Designing a helical minibinder against a 14-3-3 protein

The site poses a problem of mixed chemistry. Its helices present many arginines and lysines alongside aromatic and aliphatic side chains, so a binder has to accommodate positive charge and greasy surface close together. The target is a eukaryotic 14-3-3 domain-containing protein, and the binder is an 86-residue minibinder that meets it with two helices.

Target sequence: MGEREDLVYQAKLAEQAERYDEMVVSMKNVAGMNVELTVEERNLLSVAYKNVIGARRASWRIISSIEQREENKAGEEKLKMIREYRQTVKHSVKKWKV

Starting binder: SNEDAKELLSIYNSVLDEIEEEINSGPSSSEIKALLEDAEDLYDDFDDFVEELKEVLPYDPDAVKEAKEKIKRRMRELIEKLKKKL

A model of the two together, with the target as the first chain:
């Protein structure tokens, strides 16, 4: 089994395990081999990035939900911490390499 | 390839389709606020995603410029639509 086939298999395992950051790494390595992507490889690369984007959106929605809840009952100190943490999460999302 | 880069850019269209379906489902006021924040975050992050694609595979930025600008325009229109519903 060739190195390229191993990387594709690793991406499929990462998908099943819902480890989409690892799925991205495997398919980026395939894309870097200076050979055109097959349809399957392109689809796997696309699926990997779509799920990474989805996970980032889910994290941000959780923080936004916490912020709304704390606005209804907590003072400004907790709101400031939540807003600062939200910026930290947003900056982390902007770094695509993990 | 330019076509691979366009396919990856089209992920954003798929995500925006999901947001539009949520808008059309009759969301509450708090759900509209969450969708607006989601769309604004996607808009702010889009240029960083385009920079990531440059590290993933070779393509000509000029060849995908129209696809990129269409996605940015769609996001701006969606943000404006959500703001009107508040």
């Amino acid at each position: 089994m060739g190195e390229r086939e191993d990387l594709v298999y690793q991406a499929k395992l990462a998908e099943q395990a819902e480890r989409y950051d690892e799925m991205v790494v495997s398919m980026k390595n395939v894309a870097g081999m200076n050979v055109e992507l097959t349809v399957e490889e392109r689809n796997l690369l696309s699926v990997a990035y779509k799920n990474v984007i989805g996970a980032r959106r889910a994290s941000w929605r959780i923080i936004s939900s916490i912020e709304q809840r704390e606005e209804n009952k907590a003072g400004e100190e907790k709101l400031k911490m939540i807003r600062e943490y939200r910026q930290t999460v947003k900056h982390s999302v902007k770094k695509w390499k993990v | 390839s330019n076509e691979d880069a366009k396919e990856l850019l089209s992920i954003y269209n798929s995500v925006l389709d999901e947001i539009e379906e949520e808008i059309n489902s009759g969301p509450s006021s708090s759900e509209i606020k969450a969708l607006l924040e989601d769309a604004e975050d996607l808009y702010d992050d889009f240029d960083d995603f385009v920079e990531e694609l440059k590290e993933v595979l070779p393509y000509d930025p000029d060849a995908v410029k129209e696809a990129k600008e269409k996605i940015k325009r769609r996001m701006r229109e969606l943000i404006e639509k959500l703001k009107k519903k508040l």

All structures here are predictions, and every change in binding is a computer model's estimate from them, with nothing measured. Each step makes replacements in the parent sequence, meaning the best design so far. Target residues are labelled as such, and all others belong to the binder.

Step 1. D38E lengthens a helix 2 acid that forms salt bridges with target R57 and R61. It seems that this replacement is inconsequential for predicted binding, and the parent sequence stays. E38 reaches the same arginines, suggesting that either length can deliver the charge.

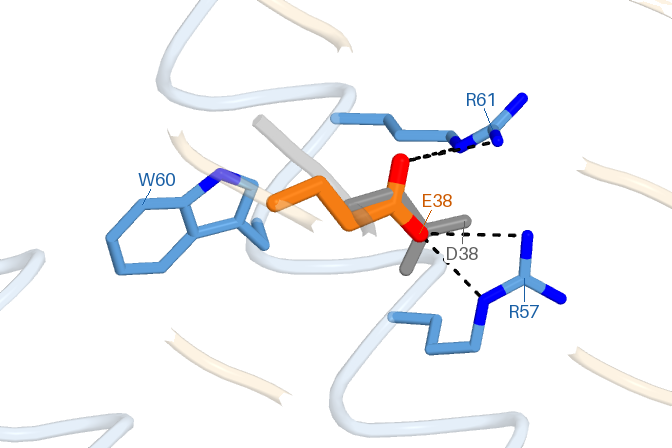
D38E beside target R57, W60 and R61, with the old side chain gray, the new one orange and target residues blue. Here and below, any dashes link polar atoms that lie close in one sampled model; the discussion ignores those that don't recur across predictions.

Step 2. D41F replaces a helix 2 acid that lies against target W60 and pairs with target K90. The modelled complex seems more tightly bound, and D41F enters the parent sequence. F41 gives up the salt bridge but rests against target R56, R57 and W60. Arginine has a hydrocarbon stem and a flat head, so these residues plausibly offer a ring more than they offer a small carboxylate.

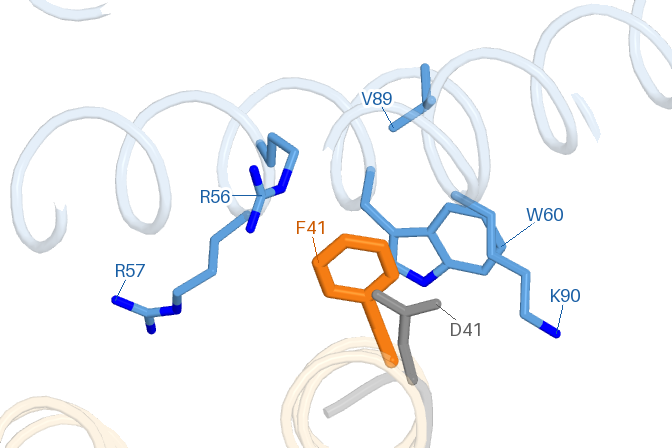
D41F with target R56, R57, W60 and K90.

Step 3. Y12F removes the hydroxyl from a helix 1 ring that touches target I53. Predicted affinity stays about the same, so Y12 is kept. F12 still meets that isoleucine, which suggests that the ring makes the contact and the hydroxyl adds little.

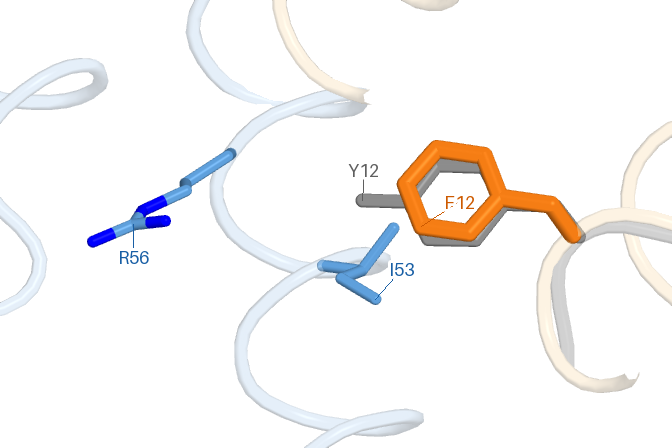
Y12F with target I53 and R56.

Step 4. K33E/L35M/D38E/F41Y alters helix 2. K33 and L35 only graze target Q68 and R61, respectively, while D38 pairs with target R57 and R61, and F41 lies against target R56, R57 and W60. The set likely leaves predicted complex formation unaffected and is not kept. E33 remains marginal, M35 has no lasting contact, E38 retains its salt bridges, and Y41 settles against target W60 and K90. Each replacement may be harmless, or their effects may cancel.

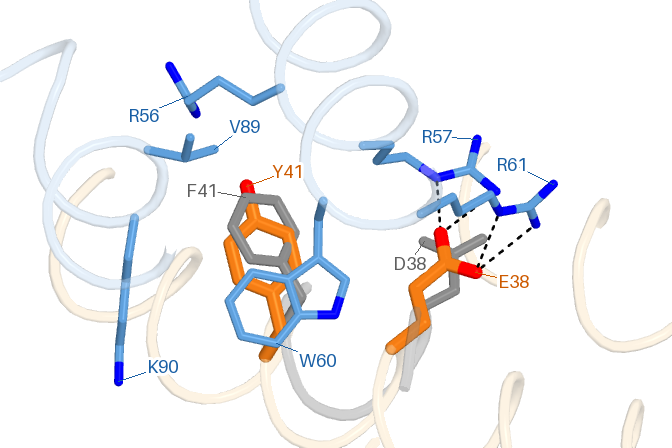
F41Y and D38E with target R56, R57, W60, R61 and K90.

Step 5. L8H changes a helix 1 leucine nestled against target L45 and S46. Predicted binding suffers greatly, and L8 stays. H8 keeps those neighbors and even hydrogen bonds to target S46 and the backbone of target R42. Polar groups must shed water to enter an interface, and the new bonds probably fail to repay that cost where a leucine already fits.

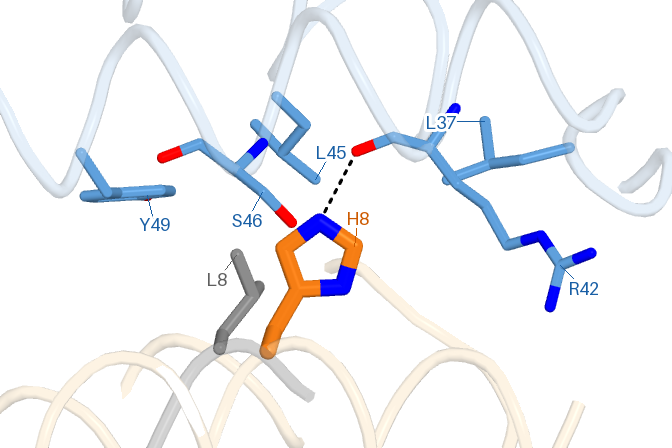
L8H with target R42, L45, S46 and Y49.

Step 6. A34L enlarges a helix 2 residue that scarcely reaches target R61. It seems that this replacement is favorable to predicted binding, and it joins the parent sequence. L34 extends across target S64, S65 and Q68. The likely benefit is that it fills space alanine leaves open, even though these neighbors are polar.

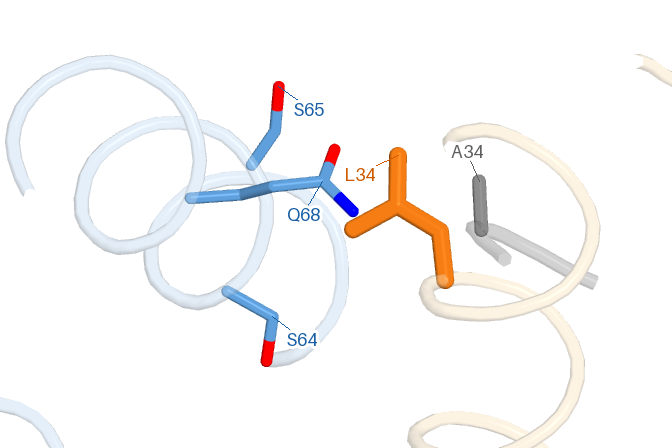
A34L with target S64, S65 and Q68.

Step 7. The replacements are D38E/F41M/E52I/L57R. D38 pairs with target R57 and R61, and F41 contacts target R56, R57, W60 and V93. E52, in helix 2, forms a salt bridge with target K28 and a hydrogen bond with target Y49, while loop residue L57 brushes target A31, L37 and L45. The modelled complex seems more loosely bound, and the set is dropped. E38 keeps its pairings and the new R57 gains a backbone hydrogen bond to target A31, but M41 touches only target W60 and I52 loses both polar links. Either loss could be responsible.

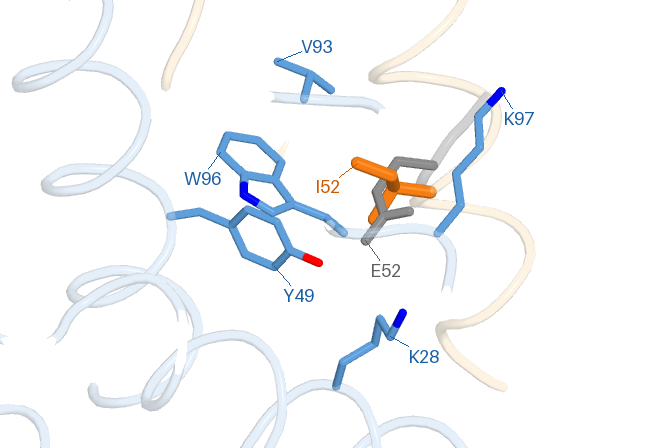
E52I with target K28, Y49 and W96.

Step 8. Y12F returns, now alongside L34, with Y12 still resting on target I53. Predicted affinity again stays about level, and the parent sequence is unchanged. F12 preserves the contact, so the hydroxyl looks dispensable in both backgrounds.

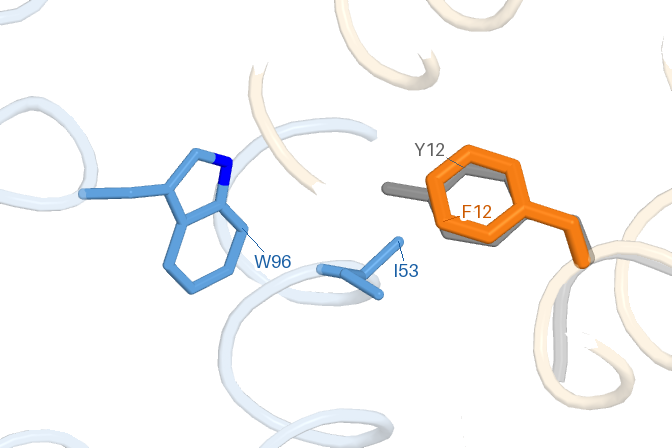
Y12F with target I53 and W96.

Step 9. S10N/V15E/E37S/D45Q spans both helices. S10 has no lasting target contact, and V15 touches target R57. E37 meets target W60 and S64 and pairs with target R86, while D45 pairs with target R56. The set likely favors complex formation in the model and becomes part of the parent sequence. N10 stays clear of the target, but E15 pairs with target R57 and touches target I53. S37 hydrogen bonds to target W60, S64 and R86, and Q45 lies against target V93 and K94. Moving charge to better-suited positions may explain the gain, though no single replacement can be credited.

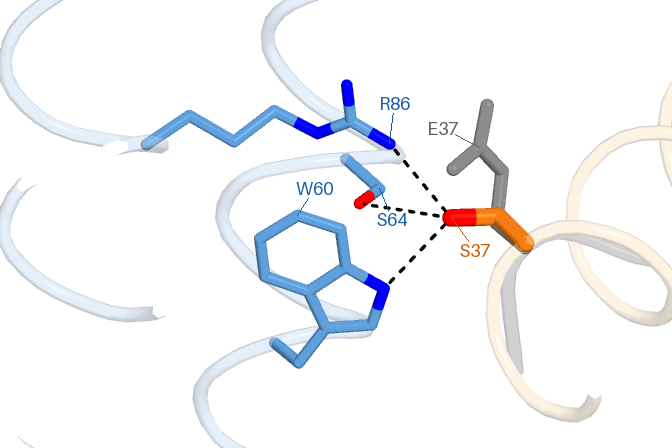
E37S with target W60, S64 and R86.

Step 10. Q45E puts a charge on the helix 2 glutamine lying against target V93 and K94. Predicted binding is essentially unaffected, and Q45 is retained. E45 only skims those residues and forms no salt bridge with the lysine. A nearby opposite charge, it appears, does not guarantee a gain.

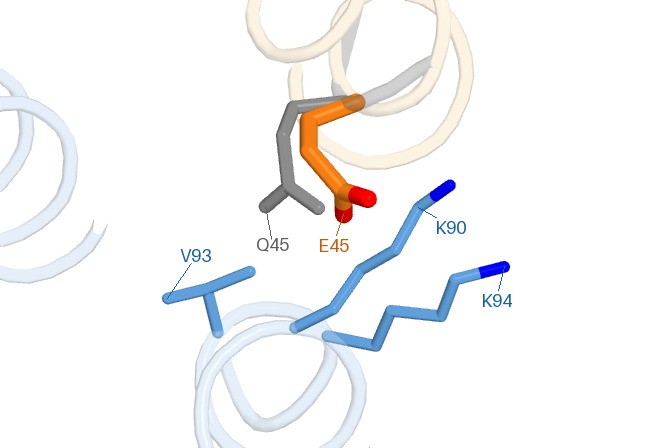
Q45E with target K90, V93 and K94.

Step 11. I11E changes a helix 1 isoleucine set among target Y49, K50 and I53. It seems that this replacement is unfavorable to predicted binding, so I11 stays. E11 touches only the lysine, without forming a salt bridge. It probably gives up useful nonpolar contact and gets little in return.

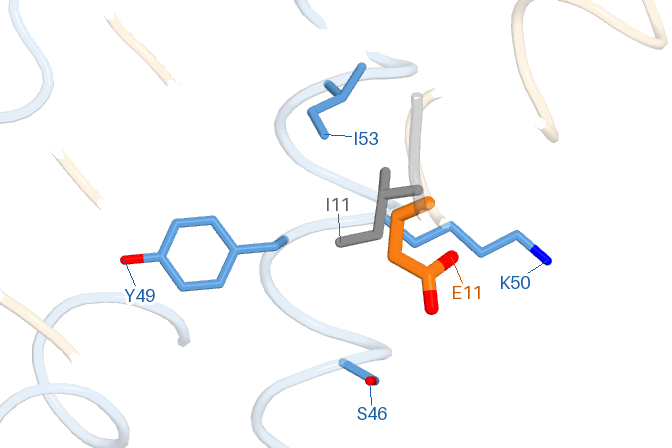
I11E with target Y49, K50 and I53.

Step 12. The replacements are S1T/E7R/F41Y/D48H. Terminal S1 makes no lasting contact, and E7 in helix 1 grazes target R42 and S46. F41 lies against target R56, R57, W60 and V93, and D48 in helix 2 pairs with target K94. The modelled complex seems more loosely bound, and the set is discarded. T1 brushes target E36, R7 hydrogen bonds to target N43, Y41 keeps the same neighbors, and H48 touches target K94 without a salt bridge. That lost pairing and the new positive charge near target R42 are plausible causes, but neither is tested alone.

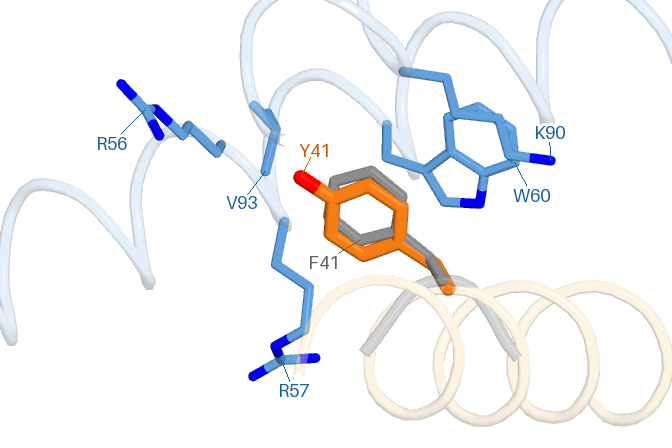
F41Y with target R56, R57, W60 and V93.

Step 13. In D4E/L8D/Q45F/F49R, the helix 1 residue D4 starts out paired with target R42, and L8 touches target L45 and S46. In helix 2, Q45 meets target V93 and K94, and F49 lies among target Y49, I53 and W96. Predicted affinity goes down sharply, and nothing is carried forward. E4 keeps its salt bridge, and D8 trades the leucine's contacts for its own pairing with target R42. F45 retains only target V93, and R49 only target Y49. Charging the nonpolar positions 8 and 49 is the likeliest cause, although their shares cannot be separated.

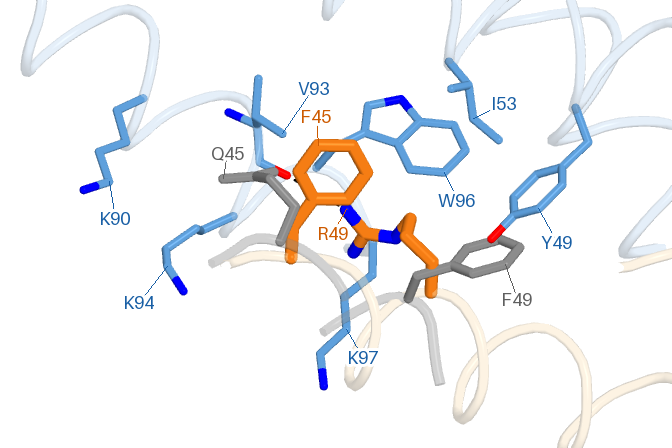
F49R and Q45F with target Y49, I53, V93, K94 and W96.

Step 14. E52W replaces the glutamate that pairs with target K28, hydrogen bonds to target Y49 and leans on target W96. It likely disfavors complex formation strongly in the model, so E52 remains. W52 contacts target V24, Y49 and W96 but makes neither polar link. Despite its aromatic neighbors, this position seems to need the carboxylate.

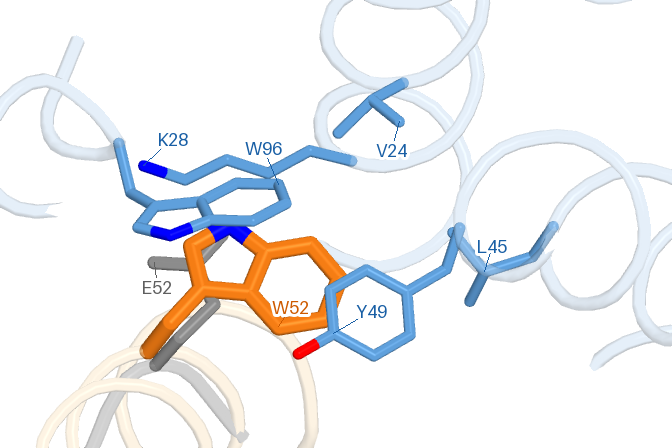
E52W with target V24, K28, Y49 and W96.

Step 15. E22Y changes a helix 1 acid that pairs with target R61. Predicted binding suffers, and E22 is kept. Y22 finds no stable partner, and L34 also loses contact with that arginine. Unlike at position 41, the ring apparently has no surface to settle on in exchange for the salt bridge.

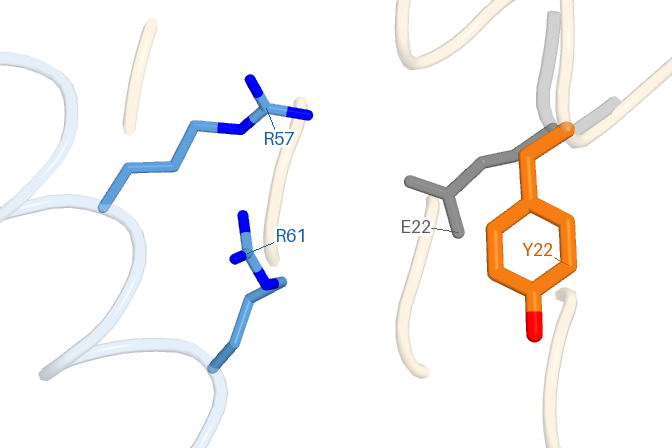
E22Y with target R57 and R61.

Step 16. E52F puts a smaller ring than tryptophan in place of the glutamate linked to target K28 and Y49. It seems that this replacement is highly unfavorable to predicted binding, and the parent sequence stands. F52 touches target K28, Y49 and W96, yet lacks the salt bridge and hydrogen bond. Both rings share that loss, which points to missing polar chemistry, though crowding may contribute.

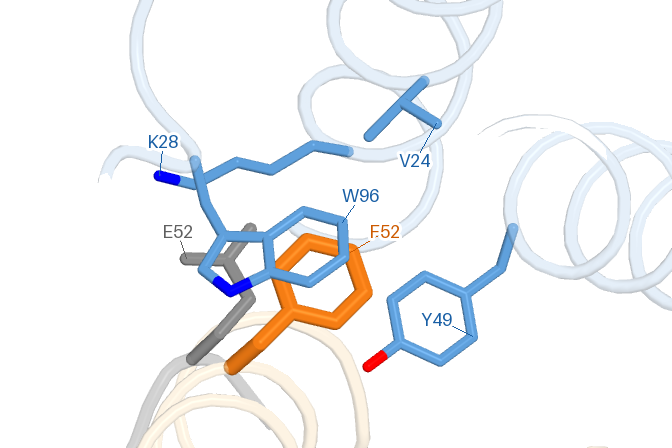
E52F with target K28, Y49 and W96.

Step 17. E7T/E15Y/D38Y/E52V removes four acids. E7 grazes target R42 and S46, E15 pairs with target R57, D38 with target R57 and R61, and E52 with target K28. The modelled complex seems far more loosely bound, and the set is rejected. The binder cannot be placed reliably, so no new contacts can be described. Losing so much complementary charge at once is a reasonable guess at the cause.

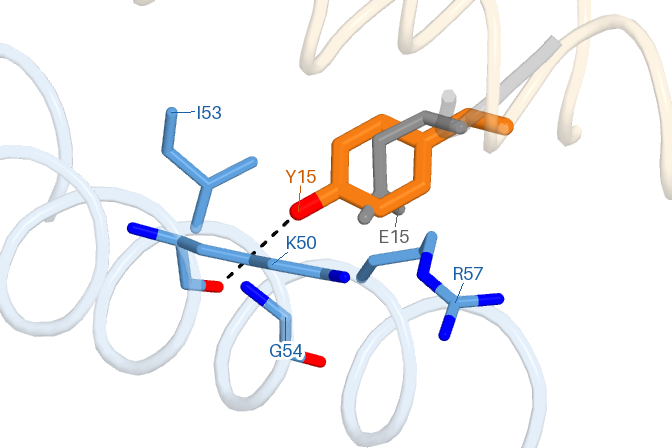
E15Y with target K50, I53, G54 and R57.

The best design overall comes from step 9 and carries S10N/V15E/A34L/E37S/D41F/D45Q. Its interface is modelled with confidence, and it is predicted to bind far better than the starting design.

Final binder: SNEDAKELLNIYNSELDEIEEEINSGPSSSEIKLLLSDAEFLYDQFDDFVEELKEVLPYDPDAVKEAKEKIKRRMRELIEKLKKKL

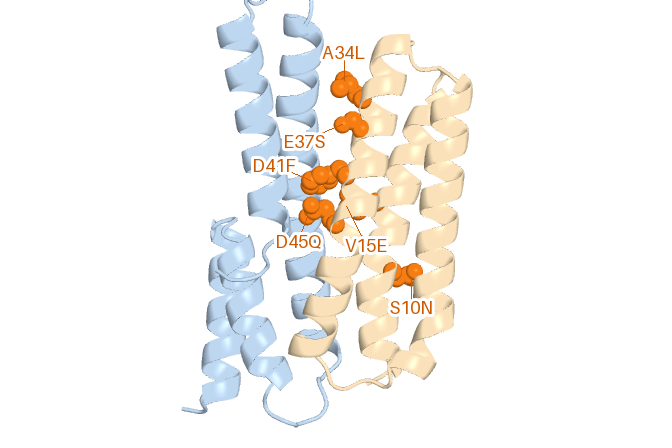
The final complex, with the target pale blue, the binder pale orange and side chains that differ from the start as orange spheres.

The predictions favor a binder with nonpolar anchors flanked by well-placed acids. In helix 1, the anchors are L8 against target L45 and S46, I11 among target Y49, K50 and I53, and either tyrosine or phenylalanine at position 12. In helix 2, they favor L34 along target S64, S65 and Q68, and F41 against target R56, R57 and W60. F49 beside target Y49 and W96 also looks worth keeping, though it is never changed alone.

Among the acids, the strongest case is for E52, which links target K28 and Y49, followed by E22 opposite target R61. Position 38 accepts aspartate or glutamate facing target R57 and R61, and position 45 accepts glutamine or glutamate. E15, S37 and D48 have support only from combined replacements. The predictions argue against polar or charged side chains at positions 8 and 11, and against trading the salt bridges at 22 and 52 for aromatic bulk.